User: The target is a cupin domain protein.

Target sequence: MEKISCGAAFEQYGVSTNHERMDNGELRFRLIGPDKSSYIRCENAAGKPVWESSHSHAALQELVLVQSGEVVYVEYRGGRAVFQLLRPGMYVVTTPEVPHNQCLTAHAVVHTVKFGDCSNPDWIAAPQLDALTLPLTFGQARAQAE

Starting minibinder: GIKVYKLTDEEFRLLNILQDESDYATTQKAVKEHFYIFISAIKVFILLKKLLELKKNGKPEEFLEEVKKYV

The two are predicted to dock like this:
């Protein structure tokens, strides 16, 4: 697989990088394009299923594609958590103002693209969805998926 | 409910060529070293932006030809 230095990536493609190891054990490999949209390749390196943090965006949309493993994607609608199982090749597009979270199986790989100016993110925590998701195991969340 | 979409088998197979099984070990190394990225990651970023744009424009069937350009 062909490599490029971070400096050359910026000069040739206008892409900058911001890679993070998350507290829940995910590895996030973030690219930020010249239009300030971003891409995240997320690998769950925790060795067990993990939840992310529930949130919404006022205007940003996200496309979330499962590469490998399984994901339970959850939205908060009408005062309820709505669950959906995503398998490899499946994707969702988030809706502005709708809170969401997801639970990734061990070693799952997920691709996310965020549309909009990610240098001023409009990320809004959704603790009401965290209360409904974080206590669930992956198996419990999967059993609730439609 | 939640609207779920699925890539065609061929679209997903071609995207898998960009993200072969060595990516996991390579990705952990890239995080540790912070000096390089894979061109395949840039290609996936471009392609997924095109997918959402095509979907918003009512032309999701055009995505396969876009993926072929990068593989």
């Amino acid at each position: 697989m062909e490599k490029i230095s971070c400096g050359a990536a910026f000069e040739q493609y206008g892409v900058s990088t911001n890679h993070e190891r998350m507290d829940n054990g995910e590895l996030r490999f973030r690219l930020i394009g010249p239009d300030k949209s971003s891409y995240i390749r997320c690998e769950n390196a925790a060795g067990k299923p993990v939840w992310e943090s529930s949130h919404s965006h006022a205007a940003l949309q996200e496309l979330v594609l499962v590469q490998s493993g399984e994901v339970v994607y959850v939205e908060y609608r009408g005062g309820r958590a709505v669950f959906q199982l995503l398998r490899p090749g499946m994707y969702v597009v988030t809706t502005p103002e709708v809170p969401h979270n997801q639970c990734l199986t061990a070693h799952a790989v997920v691709h996310t693209v965020k549309f909009g100016d990610c240098s001023n993110p409009d990320w809004i925590a959704a603790p009401q969805l965290d209360a409904l998701t974080l206590p669930l195991t992956f198996g419990q969340a999967r059993a609730q998926a439609e | 409910g939640i609207k779920v979409y699925k890539l065609t088998d061929e679209e997903f197979r071609l995207l898998n060529i960009l993200q072969d099984e060595s990516d996991y070990a390579t990705t952990q190394k890239a995080v540790k070293e912070h000096f390089y990225i894979f061109i395949s990651a840039i290609k996936v970023f471009i392609l997924l932006k095109k997918l959402l744009e095509l979907k918003k424009n009512g032309k999701p069937e055009e995505f396969l030809e876009e993926v072929k350009k990068y593989v």

Expert: All structures and binding effects here are predictions from computer-modelled interfaces, not measurements.

User: The binder's N16 (first helix) hydrogen-bonds to target Q67, its F38 (strand) touches target M1 and K3, and its L48 (third helix) meets target L65, H111 and V113. Weaker or stronger: the binder with N16→Y + F38→Y + L48→K?

Expert: Much weaker, as predicted, so the start stays. No reliable bound arrangement emerges. Burying lysine's charge in a largely nonpolar patch could be costly, but no swap is tested alone.

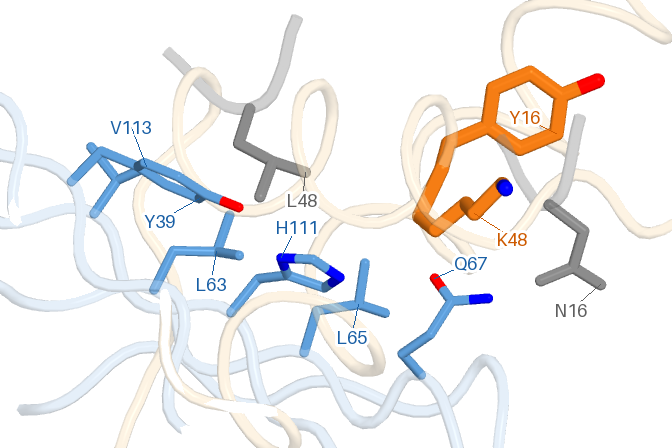
Binder L48→K and N16→Y, overlaid on the earlier pose near target L65, Q67 and H111, with old side chains gray, new ones orange and target residues blue. Here and below, any dashes link polar atoms that lie close in one sampled model; a bond that most other predictions lack is treated as absent in the text.

User: The binder's loop residue L7 touches target L65 and Y91, its F12 (first helix) meets target Q67, P88 and G89, and its K49 (third helix) salt-bridges target D35. True or false: L7→F + F12→V + K49→Y changes binding very little.

Expert: False; predicted binding deteriorates sharply, and the binder's placement is uncertain. Crowding at position 7, reduced coverage at 12 or losing the charge at 49 might each contribute.

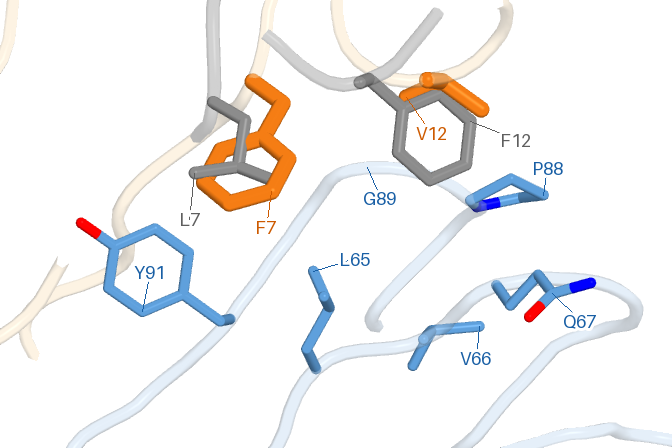
Binder L7→F and F12→V beside target L65, Q67, P88 and Y91.

User: In the binder's opening loop, I2 rests against target Y73, E75, V82 and Q84, while Y5 pairs backbones with target Y91. Any binding penalty from I2→T + Y5→L + L48→R?

Expert: Yes, a large predicted penalty, with no dependable contacts to inspect. Again a charge replaces binder L48 beside target L65 and V113, a plausible cause, though the smaller loop residues could also matter.

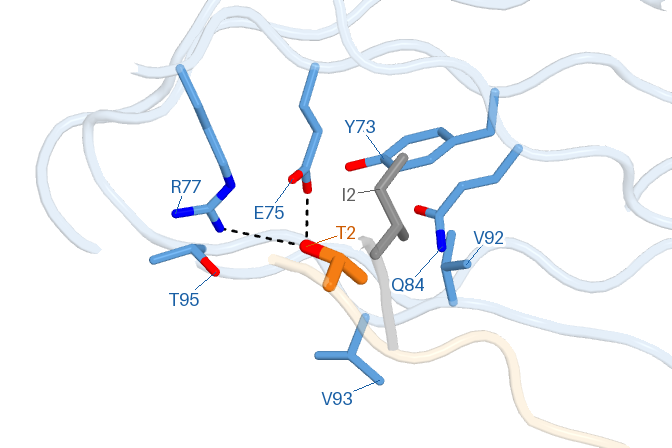
Binder I2→T near target Y73, E75 and Q84.

User: On the binder's third helix, I42 touches target Y13, and L51 touches target L63 and Y91. Indicate whether I42→M + L51→I raises, lowers or preserves binding.

Expert: It preserves predicted binding, and the swaps are not kept. Methionine still reaches target Y13, while isoleucine retains target Y91 but leaves L63. Similar nonpolar side chains seem acceptable here.

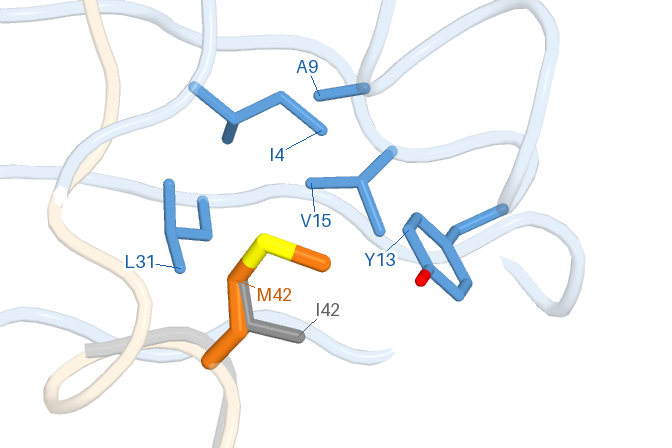
Binder I42→M among target I4, A9 and Y13.

User: Binder K3 (opening loop) grazes target Y91 and V92, binder V31 (second helix) touches target F29, and binder I39 (third helix) pairs backbones with target E2. Would the K3→L + V31→I + I39→T variant bind better or worse than the best design so far?

Expert: Neither; it is predicted to bind about the same. Binder L3 stays peripheral, and I31 shifts to target H19, L27 and R28. Threonine keeps the pairing and adds a hydrogen bond to target E2's backbone, with no evident net benefit.

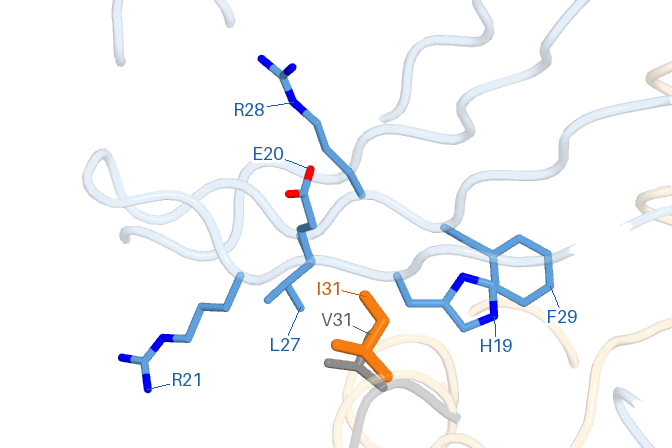
Binder V31→I near target H19, L27, R28 and F29.

User: Binder F45, on the third helix, covers target L31, G33, S37, S38, Y39 and V113, while binder L7 lies against target L65 and Y91. Weaker or stronger with L7→I + F45→L?

Expert: Far weaker in the prediction, without a trustworthy pose. Isoleucine branches nearer the backbone and leucine is smaller than phenylalanine, so either might disturb the fit despite staying nonpolar.

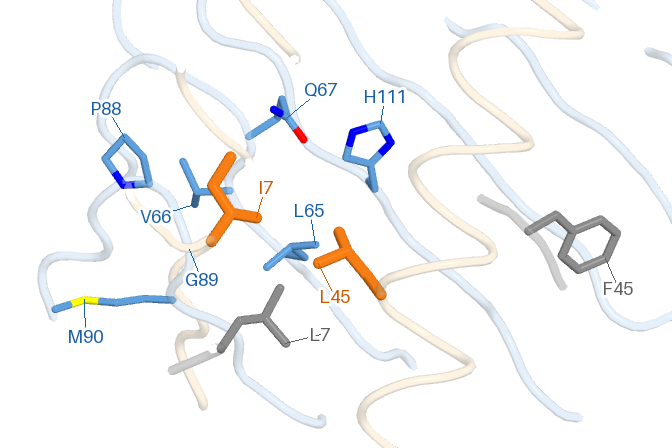
Binder F45→L and L7→I overlaid on the earlier pose, with target L65, G89 and H111.

User: True or false: L7→D + I42→V, at the binder's contacts with target L65 and Y91 and with target Y13 respectively, changes binding very little.

Expert: False; modelled binding deteriorates. Aspartate keeps position 7's backbone hydrogen bond to target G89 but loses the packing against L65 and Y91. Valine still touches target Y13, so the lost nonpolar contact at 7 is the likelier cause.

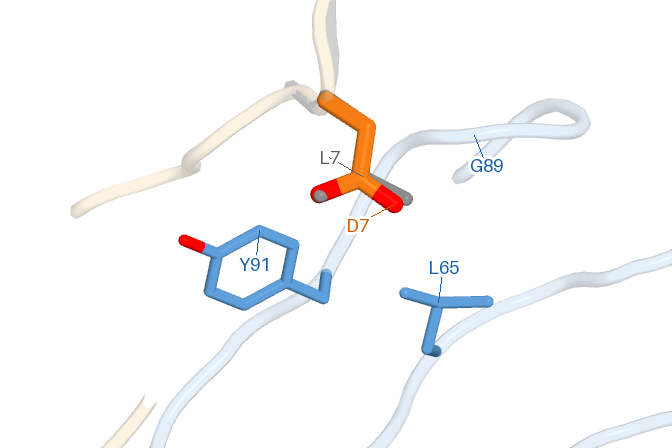
Binder L7→D beside target L65, G89 and Y91.

User: The binder's strand residue Y36 leans on target K3, and its K49 bonds to target D35 and S37. Any penalty from Y36→F + K49→R?

Expert: None predicted, and no bonus either. Phenylalanine still meets target K3, suggesting the hydroxyl is dispensable. Arginine, also positive, maintains both the salt bridge and the hydrogen bond.

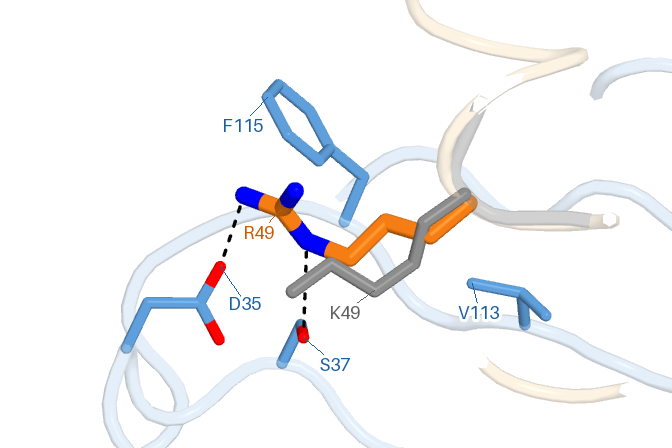
Binder K49→R with target D35, S37, V113 and F115.

User: Binder Q28 (second helix) touches target L27, and binder I2 sits against target Y73, E75, V82 and Q84. Does I2→R + Q28→M raise, lower or preserve binding?

Expert: It is expected to preserve it. Arginine salt-bridges target E75, but leaves Y73 and V82 and approaches the target's positive R77. Methionine adds target H19 and F29. Gains and losses may cancel.

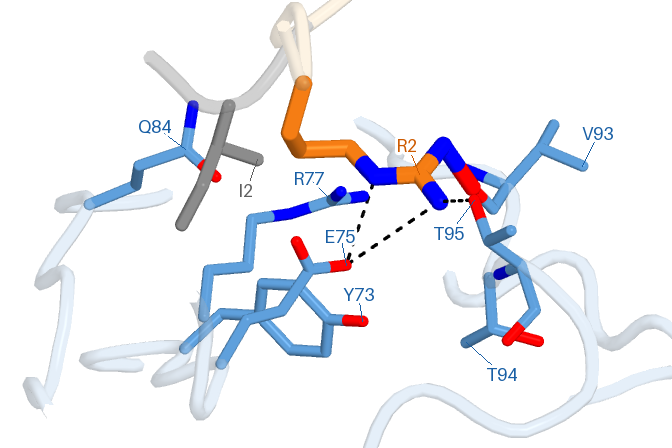
Binder I2→R near target Y73, E75, R77 and Q84.

User: The binder's loop residue F35 pairs backbones with target C6, its A41 (third helix) skims target L31 and Y39, and its K3 skims target Y91 and V92. Would K3→E + F35→M + A41→K bind better or worse?

Expert: About the same, by prediction, so the start remains the best design so far. Glutamate stays marginal, and methionine keeps the backbone bond. Lysine reaches target F29, a gain perhaps offset by repulsion from target R41.

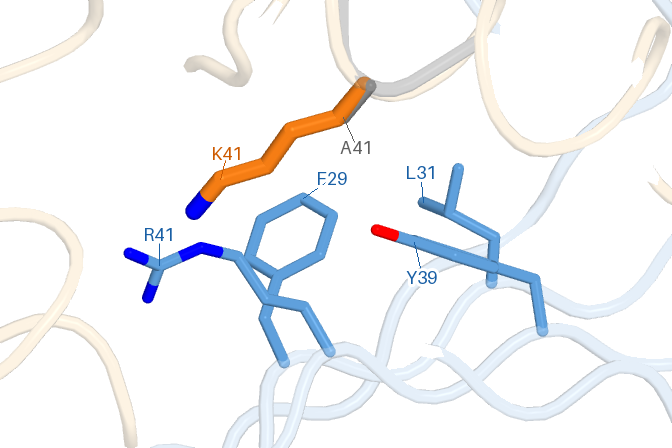
Binder A41→K beside target F29, L31, Y39 and R41.

User: Binder S22, in the loop after the first helix, has no steady partner, while binder F38 touches target M1 and K3. Weaker or stronger with S22→V + F38→P?

Expert: Stronger, as predicted, making this the best design so far, with both swaps carried forward. Valine rests against target R41, and proline touches target M1 and F29. Binder D20 replaces N16 in bonding to target Q67. Added packing and a stiffer backbone may both help, but their shares cannot be separated.

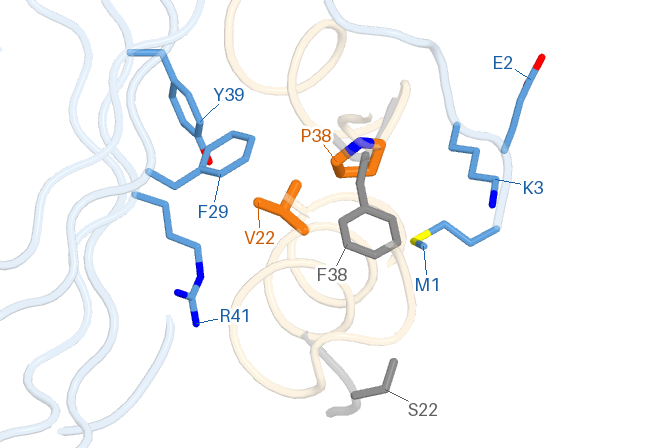
Binder F38→P and S22→V with target M1, K3, F29 and R41.

User: Now the binder's loop residue D23 salt-bridges target R41 near target E43, its T27 (second helix) brushes both, and its I39 touches target E2 and I4. True or false: D23→R + T27→D + I39→K changes binding very little.

Expert: True, according to the prediction, so these are not adopted. Arginine loses the bridge and aspartate finds no steady partner, while lysine keeps the backbone pairing and salt-bridges target E2. One charge pair may compensate for the other.

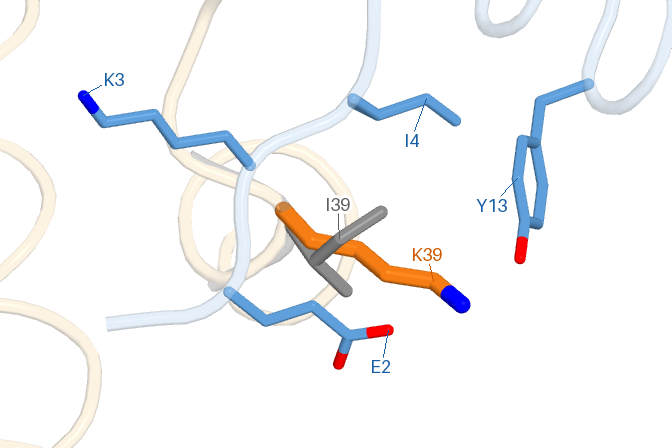
Binder I39→K near target E2, I4 and Y13.

User: In the binder's opening loop, V4 touches target Q84, L86 and M90, and K6 also meets M90. Binder T26 (second helix) touches target F29 and hydrogen-bonds to R41. Any penalty from V4→I + K6→S + T26→D?

Expert: Yes, a predicted penalty. Isoleucine keeps valine's partners, but serine makes only glancing contact and aspartate has no lasting partner. Binder D23's salt bridge also disappears. These losses probably explain the decline.

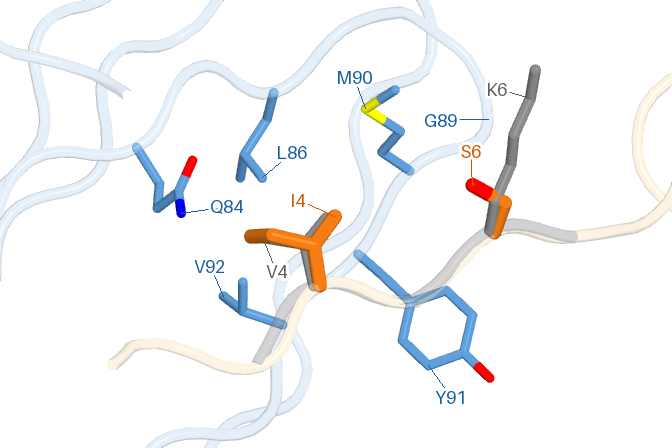
Binder V4→I and K6→S beside target Q84, L86 and M90.

User: Binder Q19 (first helix) touches target H111, and binder D23 pairs with target R41. Indicate whether Q19→Y + D23→E raises, lowers or preserves binding.

Expert: It lowers computed binding. Tyrosine adds target L65 and Q67, but glutamate loses the salt bridge. Binder D20 also loses target Q67, and binder L48 loses target H111. The ring may displace its neighbours, and the longer acid may fit poorly.

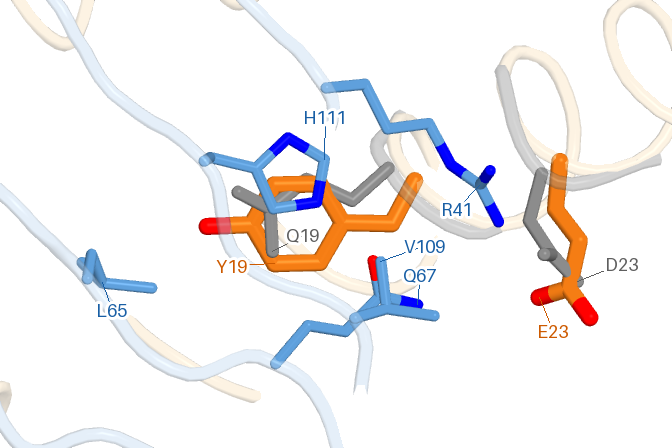
Binder Q19→Y and D23→E with target R41, L65, Q67 and H111.

User: Binder E21 (first helix) touches target M1, binder L7 meets target L65 and Y91, and binder F45 covers the patch around target L31 and Y39. Would L7→Y + E21→H + F45→W bind better or worse than the best design so far?

Expert: Far worse, by prediction. Tyrosine and histidine keep the old partners, and tryptophan even adds target V15 and V113. Binder D23's salt bridge goes, but the contacts hardly explain so large a drop. The bulkier rings may strain the fit.

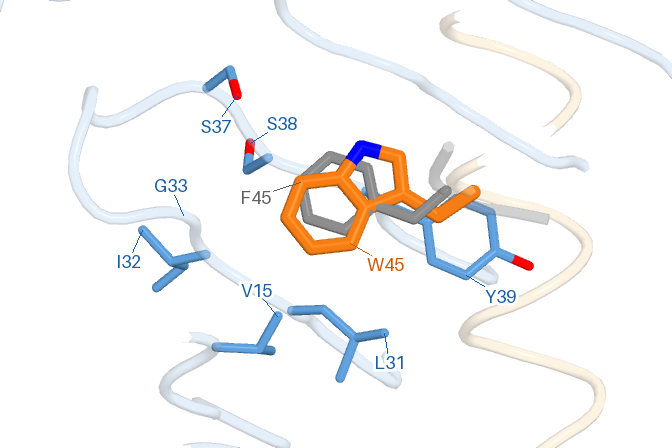
Binder F45→W among target V15, L31, G33 and Y39.

User: Binder I2 lies by target Y73 and V82, binder I39 by target E2 and I4, and binder F45 by target L31 and Y39. Weaker or stronger with I2→W + I39→L + F45→Y?

Expert: Weaker in the model. Tryptophan adds target R77, leucine adds target Y13, and tyrosine hydrogen-bonds to target S37 and the G33 backbone. However, binder Q19, D20 and E21 lose contacts. The new bonds may not repay the cost of added bulk or a buried hydroxyl.

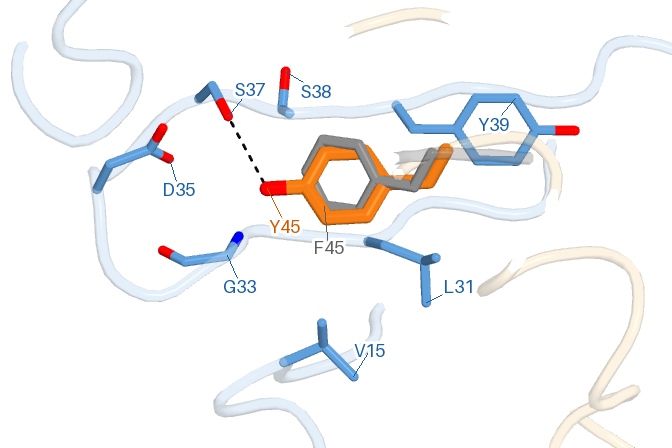
Binder F45→Y near target L31, G33, S37 and Y39.

User: Binder F35 pairs backbones with target C6, binder F45 spreads over target L31 to G33 and S37 to Y39, and binder L52 (third helix) touches target V93 and F115. True or false: F35→G + F45→L + L52→A changes binding very little.

Expert: False; predicted binding improves, and all three swaps are kept. Glycine retains the backbone bond, leucine touches target L31 and Y39, and alanine keeps target F115. Binder D23's salt bridge goes, while binder N16 and the V22 backbone gain hydrogen bonds to target Q67 and R41, respectively. Smaller side chains may let the binder settle better. F45→L fared badly alongside L7→I, which casts suspicion on that isoleucine, although the backgrounds differ.

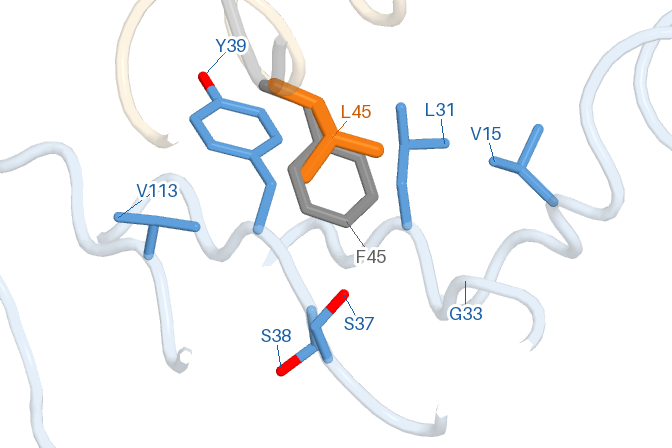
Binder F45→L beside target L31, Y39 and V113.

User: Which design is best overall?

Expert: The one carrying S22→V + F35→G + F38→P + F45→L + L52→A, predicted to bind far better than the start, with a confidently modelled interface.

Its sequence: GIKVYKLTDEEFRLLNILQDEVDYATTQKAVKEHGYIPISAIKVLILLKKLAELKKNGKPEEFLEEVKKYV

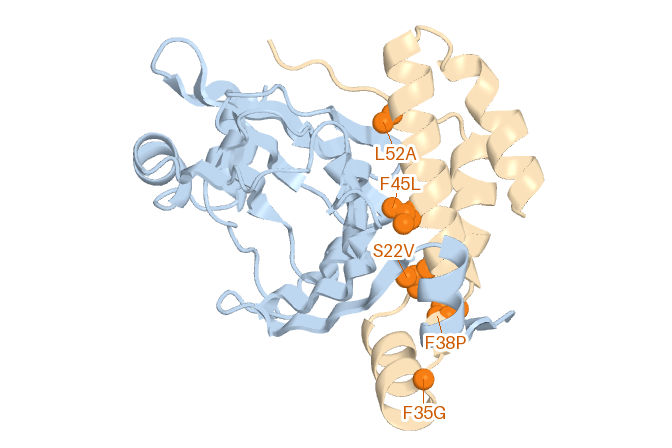
The final complex, with the target pale blue, the binder pale orange and side chains that differ from the start as orange spheres.

User: What does this target want from a binder?

Expert: The predictions favor backbone pairing in two places: binder Y5 and L7 with target Y91 and G89, and binder G35, I37 and I39 with target C6, I4 and E2. Positions 35 and 39 accept varied side chains.

They also favor moderately sized nonpolar residues: binder L7 against target L65 and Y91, binder L45 against target L31 and Y39, and binder L48 against target Y39, H111 and V113. Polar support comes from binder N16 and D20 at target Q67, and a positive residue at 49 facing target D35. Valine at 22 with proline at 38 is favored as a pair, and smaller residues at 35, 45 and 52 as a group.

They argue against replacing binder L7, putting a positive charge at 48 or enlarging the ring at 45, though each was tried only alongside other swaps. Extra contacts alone do not ensure better predicted binding.